# Substitutions in a nanobody against a BLUF domain protein

The target is a BLUF domain-containing protein from Sphingobacteriaceae, and the binder is a nanobody (VHH).

Target sequence: MNAHSRPFFALIFVSSVTEILSKEEVSVIVEAERKQSNSNGLSGMAIVLGGNVLRYVEGNEENVIAEFKQASRNYNITNIIKLFDGSIAHRYFENYLFMSNVHPSLSDFKSPEMKEYLEECLSIDSMPMRIIKDFIKNNT

Starting nanobody: EVQLVESGGGLVQAGGSLRLSCAASGSLGSINVMGWYRQAPGKQRVVVASITRDGTTKYSNSVKGRFTISRDNAKNTVYLQMNSLKPEDTAVYYCWLALSLSVKYWGQGTQVTVSS

The predicted pose of the binder on its target:
């Protein structure tokens, strides 16, 4: 008998920025995305490395899918690529977390505690965590 | 396609007021951030004010206390009330909106000229 529960859903997509955003623009957008994520019961990461953006979104399946549909609804975004979607057993992150090498002062991973937390999450043997780890490695 | 329609610019004497409006149309979901930036002649553009969907505002130091940003979520419209205008406020004002870290739209701009 195959008895298991996968009550959450995860999705990864990547895109390229159309232009490099200023620190002030990024700060406002990140704050707004964090608030929206929290209000929808979603968690994950937004990662900006150079001109490449990765979003990892986890939570309730309907809300994860809606987040992706909103991100892809703009008909002029031809470079958005979905790297993963699937059910997961538990959320990997508690919050919307932000990482950037373009504006590192805005990153949530400045303290040793937060860096260790990230390493622990990315060390989990799963396809979505491996994809995030590879993205970071290949763009740093 | 997203269209941004700006209005309300013009010529005004120092100490005067103007109200800018910008309506966003097209196939959009919820717009997380709307705002204004300006570009004075020979200078780089700078963010003037922003407002999130829940009404949280931020202002540059040069306009705090004089400018007020607001939005009408039902109309996807952002406003900039500009009071106590100074000649240094002379610039092209652009509205902008962001759906994500990757997707930003901006308008063609409206000229504001403040004479001394």
């Amino acid at each position: 008998m195959n008895a298991h529960s996968r009550p959450f859903f995860a999705l990864i997509f990547v895109s390229s920025v159309t232009e490099i955003l200023s620190k002030e623009e990024v700060s406002v957008i990140v704050e707004a995305e964090r608030k929206q994520s929290n209000s929808n019961g979603l968690s994950g990461m937004a990662i900006v490395l150079g001109g490449n953006v990765l979003r990892y979104v986890e939570g309730n399946e309907e809300n994860v899918i809606a987040e992706f549909k909103q991100a892809s609804r703009n008909y002029n975004i031809t470079n958005i690529i979905k790297l993963f979607d699937g059910s997961i057993a538990h959320r990997y992150f508690e919050n919307y977390l932000f990482m950037s090498n373009v504006h590192p002062s805005l990153s949530d991973f400045k303290s040793p505690e937060m860096k260790e937390y990230l390493e622990e999450c990315l060390s989990i043997d799963s396809m979505p965590m491996r994809i995030i780890k590879d993205f970071i490695k290949n763009n740093t | 396609e997203v269209q941004l329609v700006e209005s309300g610019g013009g010529l005004v004497q120092a100490g005067g007021s103007l109200r800018l409006s910008c309506a966003a149309s097209g196939s959009l979901g919820s717009i997380n951030v709307m705002g204004w930036y300006r570009q004075a002649p020979g200078k780089q553009r700078v963010v003037v004010a922003s407002i999130t969907r829940d009404g949280t505002t931020k202002y540059s130091n040069s306009v705090k206390g004089r400018f007020t940003i607001s939005r009408d979520n039902a109309k996807n419209t952002v406003y900039l009330q500009m009071n106590s205008l100074k000649p240094e406020d002379t610039a092209v004002y652009y509205c902008w909106l962001a759906l994500s870290l990757s997707v930003k739209y901006w308008g063609q701009g409206t000229q504001v000229t403040v004479s001394s």

Residues are numbered sequentially along each chain, without an antibody numbering scheme. All structures and effects on binding here are computed by a model, not measured.

The starting nanobody sits against a target helix, where its Val33, Ser50 and Ala98 cover the target's Val28 and Ile29. In CDR3, Leu101 rests on the target's Ile29, Val30 and Phe98, while Ser102 hydrogen-bonds to the target's Ser15. Salt bridges link the binder's Lys104 to the target's Glu19 and Glu25, and the binder's Asp54 to the target's Lys35.

Each candidate is made from the best design so far, called the parent, and compared with it.

## Ser102→Asn

By the model's reckoning, the Ser102→Asn candidate is a weaker binder than the parent. This CDR3 position keeps its hydrogen bond to the target's Ser15 and now also touches the target's Val53. The larger, polar amide may fit poorly beside that nonpolar side chain. Serine stays.

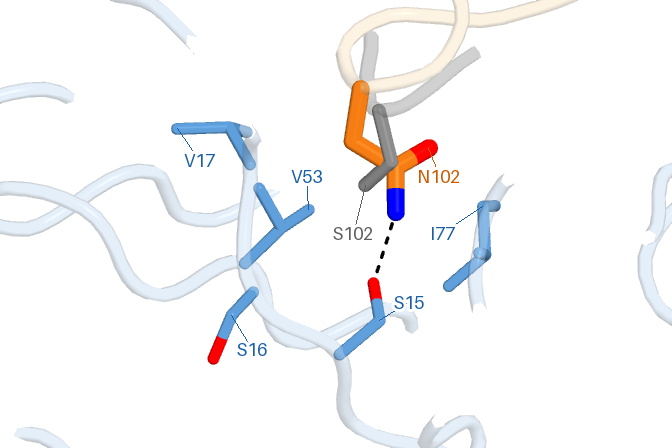
Ser102→Asn near the target's Ser15 and Val53, with the old side chain gray, the new one orange and target residues blue. These views use one predicted model apiece and draw its polar contacts as dashes; the text counts only contacts that most of the models share.

## Arg53→Lys, Asp54→Ile and Leu101→His

What these substitutions do, in the prediction, is sharply reduce binding. The model cannot place the candidate with confidence. In the parent, CDR2's Arg53 only grazes the target's Gln36, but Asp54 pairs with the target's Lys35, which isoleucine cannot do. Histidine also brings a polar ring to CDR3's hydrophobic contact with the target's Ile29 and Phe98. Either could be costly, and the set is dropped.

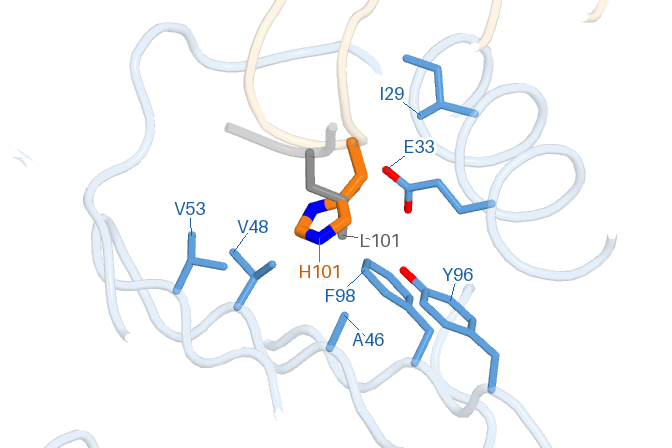
Leu101→His with the target's Ile29, Val48, Val53 and Phe98.

## Ser100→Asp

The computed outcome of Ser100→Asp is a more stable complex. In CDR3, serine only brushes the target's Ile29 and Glu33, and aspartate brushes these and Asn74. The binder's Leu101 even loses its contact with the target's Val30 and its backbone hydrogen bond to Glu33. The contacts do not explain the gain, but this candidate becomes the parent.

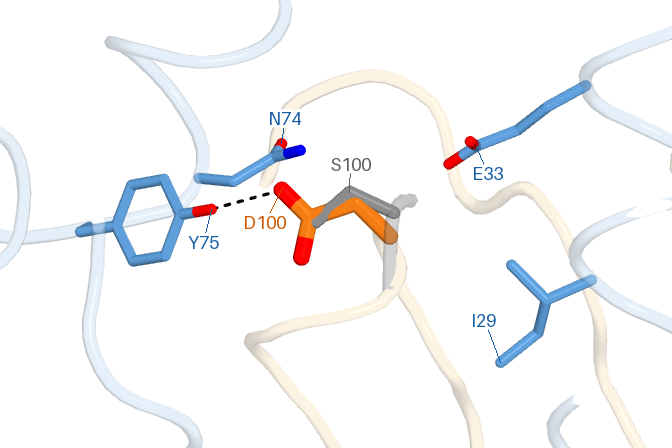
Ser100→Asp near the target's Ile29, Glu33 and Asn74.

## Gly29→Glu

The thing to know about Gly29→Glu is that it leaves the predicted interaction about as it was. This CDR1 glycine hardly reaches the target's Arg73 and Asn74, whereas glutamate lies against Arg73 and forms a salt bridge. Exposed charge pairs often gain little over contact with water, which may apply here. The parent is unchanged.

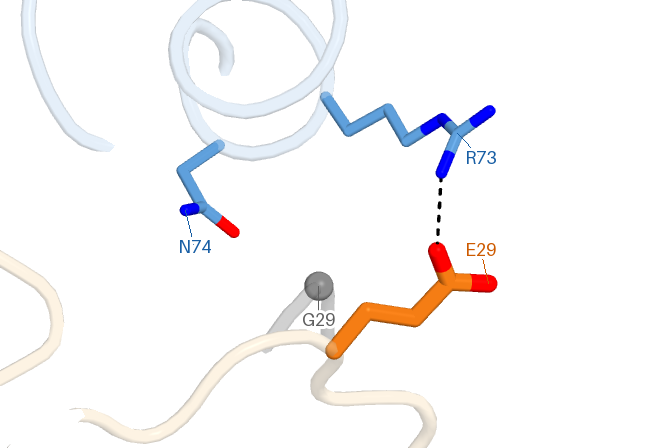
Gly29→Glu beside the target's Arg73 and Asn74.

## Ser102→Ala

In the model, Ser102→Ala looks neither better nor worse than the parent. Alanine gives up the hydrogen bond to the target's Ser15 but keeps the parent's backbone bonds with the target's Thr18. It also touches the target's Val53, while the binder's Leu101 reaches the target's Val48. The hydroxyl therefore seems replaceable, although serine is retained.

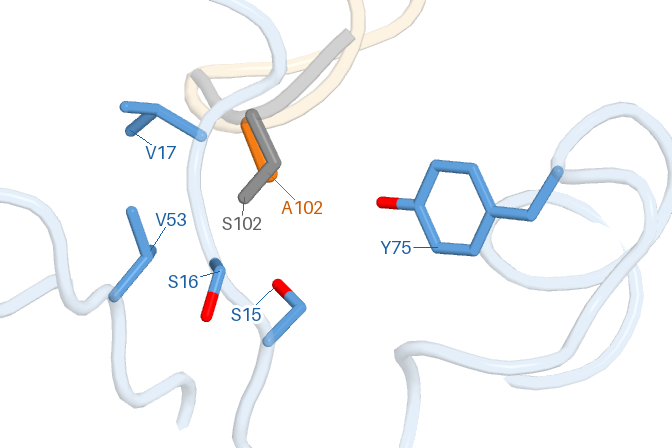
Ser102→Ala with the target's Ser15 and Val53.

## Gly29→Asn, Ser50→Gly and Thr56→Asp

This candidate is predicted to bind about as well as the parent. In CDR1, Asn29 adds contact with the target's Gln70 and a hydrogen bond to Asn74. In CDR2, Gly50 loses most of serine's contact with the target's Val28. Asp56 forms a salt bridge with the target's Lys35, which threonine only grazed, but sits near the like-charged Glu31. That glutamate also loses its bridge to the binder's Lys58. Gains and losses may cancel, and none of the three is kept.

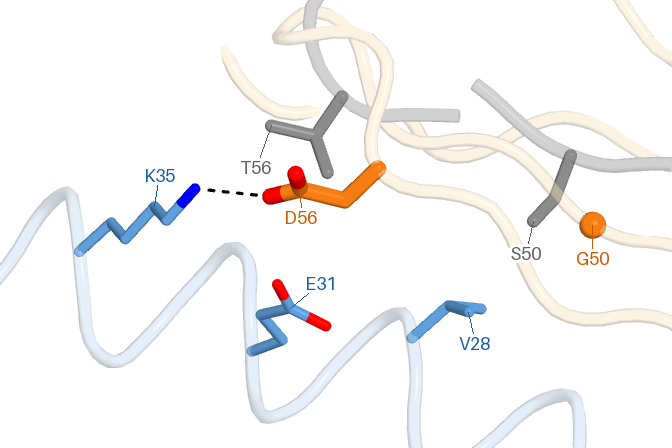
Thr56→Asp and Ser50→Gly with the target's Val28, Glu31 and Lys35.

## Ser50→Ile, Asp100→His and Val103→Ser

Together, these substitutions greatly reduce predicted binding. Ile50 rests on the target's Val28 as serine did, and His100, like aspartate, makes only glancing contacts. In CDR3, Ser103 gives up valine's packing against the target's Thr18. The binder's Lys104 loses its backbone hydrogen bond to that threonine, and its Lys58 loses the bridge to the target's Glu31. A looser hold on the Thr18 loop may contribute, but no single substitution can be blamed. The parent stands.

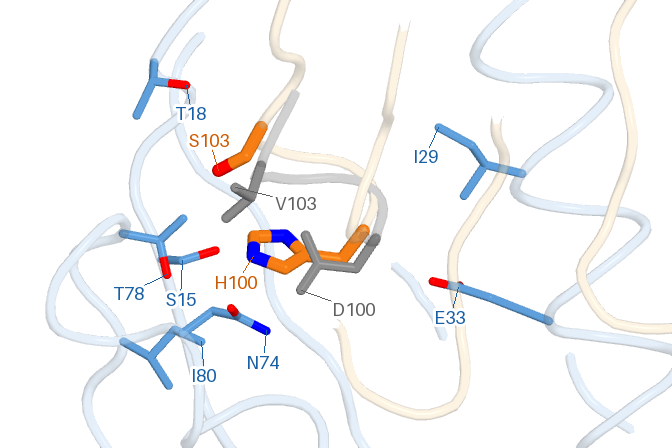
Asp100→His and Val103→Ser near the target's Thr18, Ile29 and Glu33.

## Ser102→Trp

The modelled outcome of Ser102→Trp is a strongly destabilized complex. No reliable binding position emerges. Serine sits close enough to bond with both Ser15 and Thr18 of the target, so a bulky indole probably has no room. Serine remains.

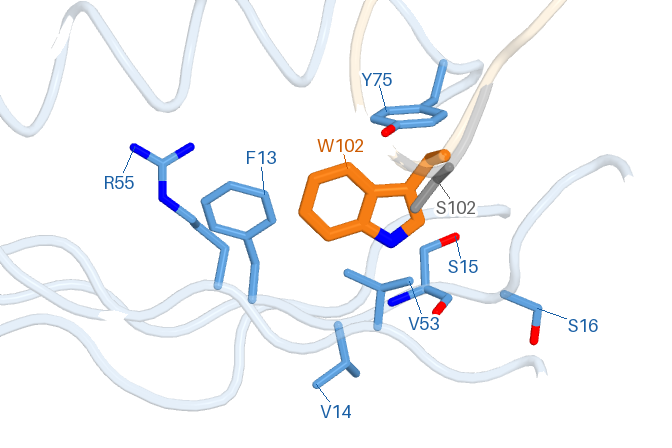
Ser102→Trp with the target's Phe13, Ser15, Val53 and Arg55.

## Ser30→His, Val33→Ile and Leu99→His

This trio is expected to weaken the interaction severely, and its placement on the target is uncertain. In the parent's CDR1, Ser30 skims the target's Gln70 and Asn74, and Val33 covers the target's Val28 and Ile29. CDR3's Leu99 leans on the target's Asn74. Extra bulk or altered shape could disturb these fits, though the effects cannot be separated. The candidate is set aside.

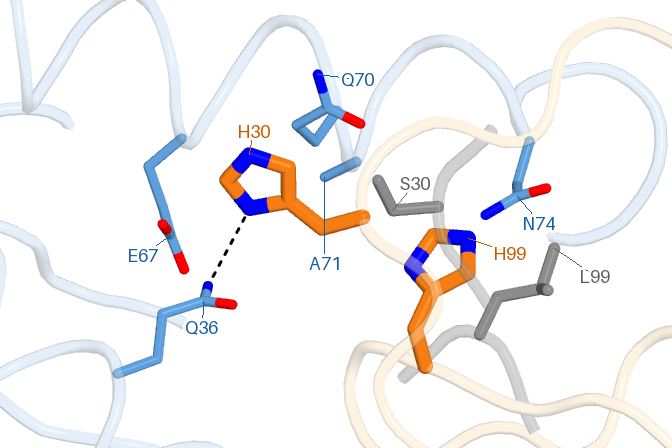
Ser30→His and Leu99→His near the target's Gln36, Gln70 and Asn74.

## Gly29→Asp, Asp100→Ala and Leu101→Glu

This candidate looks like a far worse binder in the model, which finds no convincing arrangement for it. The parent's Gly29 and Asp100 make little contact, but its Leu101 nestles against the target's Ile29, Val53 and Phe98. Burying a charge there is a plausible cause, although all three positions change at once. Nothing is carried forward.

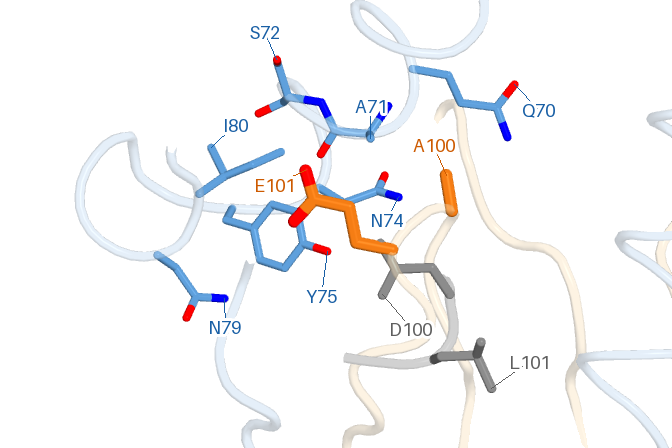
Leu101→Glu and Asp100→Ala, laid onto the earlier design's pose, with the target's Asn74, Tyr75 and Ile80.

## Leu101→Ala

By the model's estimate, Leu101→Ala gives a much weaker binder than the parent. It too lacks a dependable pose. Alanine is nonpolar but probably too short to fill the space among the target's Ile29, Val53 and Phe98. As a lone substitution, it ties the predicted loss directly to this position. Leucine stays.

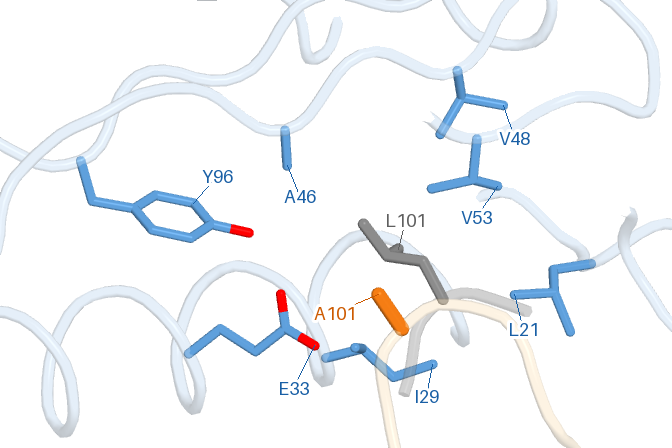
Leu101→Ala, laid onto the earlier design's pose, with the target's Ile29, Val48 and Val53.

## Ser102→Phe

What Ser102→Phe does is cut predicted binding drastically. The model cannot settle on a complex that would replace serine's bonds with the target's Ser15 and Thr18. A size limit fits every variant here: alanine is tolerated, asparagine is worse, and both aromatics are far worse. The parent is kept.

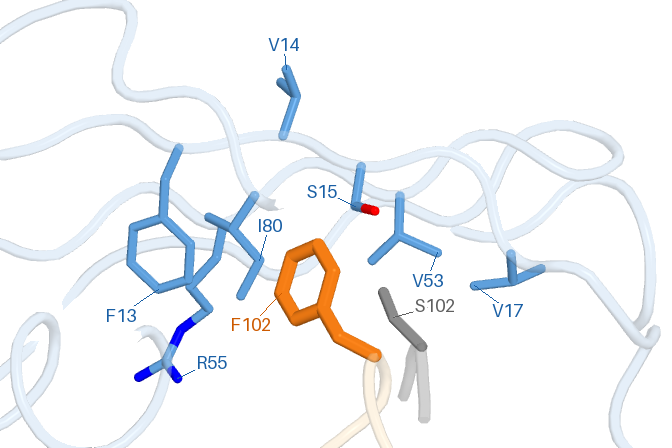
Ser102→Phe with the target's Phe13, Ser15, Val17 and Val53.

## Asn32→Val

The predicted outcome of Asn32→Val is a stabilized complex. Both residues at this CDR1 position only lightly touch the target's Ile29, Ala32 and Glu33, and the binder's Ser50 loses its packing on the target's Val28. Valine may better suit this partly nonpolar stretch of helix, but the contacts give no clear reason. This candidate is the new parent.

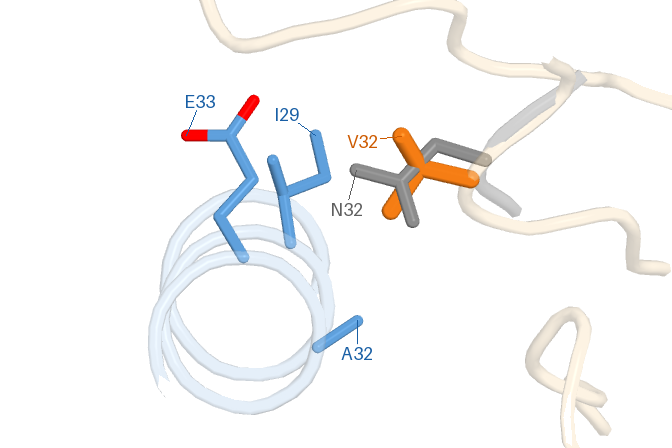
Asn32→Val facing the target's Ile29, Ala32 and Glu33.

## Gly29→Glu, Ser50→Asn and Val103→Ala

These substitutions together strengthen the modelled interaction. Where glycine made little contact, Glu29 lies against the target's Arg73, forms a salt bridge with it and adds a backbone hydrogen bond to Asn74. Asn50, like serine, stays marginal near the target's Val28. Ala103 gives up valine's packing on the target's Thr18 and Tyr75, while the binder's Leu101 gains contact with the target's Val53. Gly29→Glu alone was neutral in an earlier parent, so the credit belongs to the set. All three are carried forward.

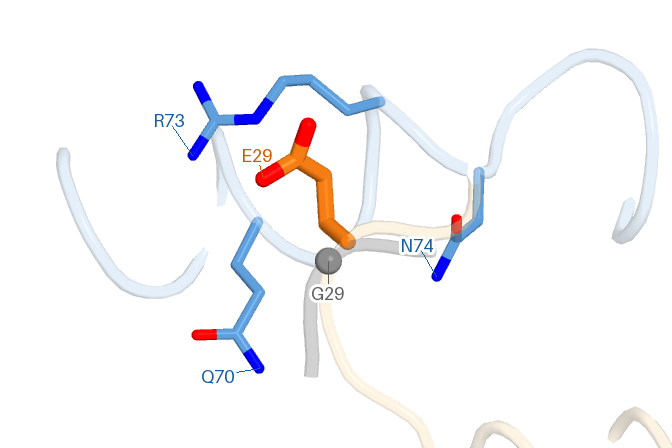
Gly29→Glu with the target's Gln70, Arg73 and Asn74.

## Leu28→Phe, Leu99→Met and Tyr105→Val

In the prediction, this candidate looks far worse than the parent. CDR1's Phe28 stays peripheral, and Met99 touches the target's Asn74 as leucine did. CDR3's Tyr105, however, lay against the target's Thr18 and Ile77 and hydrogen-bonded to the Ile77 backbone, whereas valine holds no lasting contact. The binder's Lys104 also loses its backbone bond to Thr18, and its Val32 loses packing on the target's Ile29. Removing tyrosine is the likeliest cause, though it is not tested alone. The parent is retained.

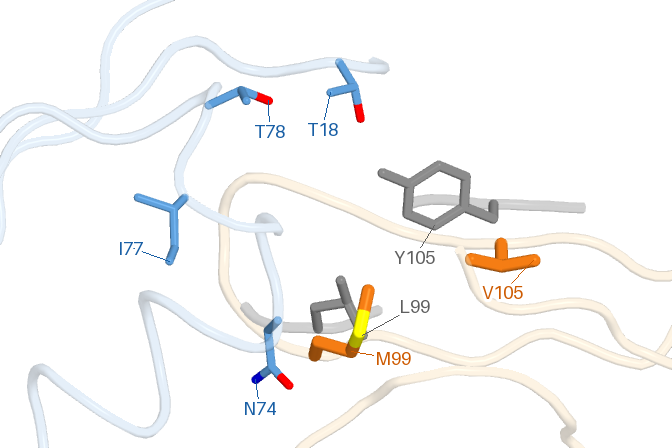
Leu99→Met and Tyr105→Val with the target's Thr18, Asn74 and Ile77.

## The final design

The best design carries Gly29→Glu, Asn32→Val, Ser50→Asn, Ser100→Asp and Val103→Ala. It is predicted to bind far better than the start, with a confidently modelled interface.

Final sequence: EVQLVESGGGLVQAGGSLRLSCAASGSLESIVVMGWYRQAPGKQRVVVANITRDGTTKYSNSVKGRFTISRDNAKNTVYLQMNSLKPEDTAVYYCWLALDLSAKYWGQGTQVTVSS

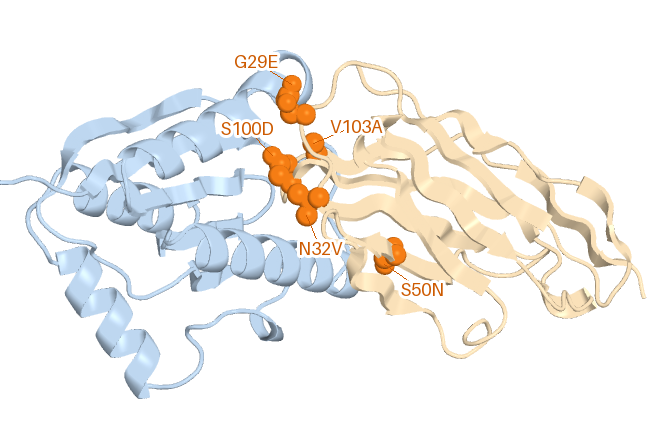
The final complex, with the target pale blue, the binder pale orange and side chains that differ from the start as orange spheres.

## What this target wants from a binder

The predictions favor a CDR3 anchored by Leu101, whose hydrophobic side chain fills the space among the target's Ile29, Val48, Val53 and Phe98. Beside it, they favor a small serine or alanine at binder position 102, with backbone bonding to the target's Thr18. The final model also uses Lys104 against the target's Glu19 and Glu25, Asp54 against its Lys35, and Tyr105 against its Thr18 and Ile77, though none of these is tested alone.

Around that core, the predictions favor valine at binder position 32 and aspartate at 100, with Glu29, Asn50 and Ala103 supported only as a group. They argue against truncating Leu101 or putting bulk at 102 and, less directly, against making 101 polar or shortening Tyr105. An added salt bridge at the rim is not by itself enough to improve predicted binding.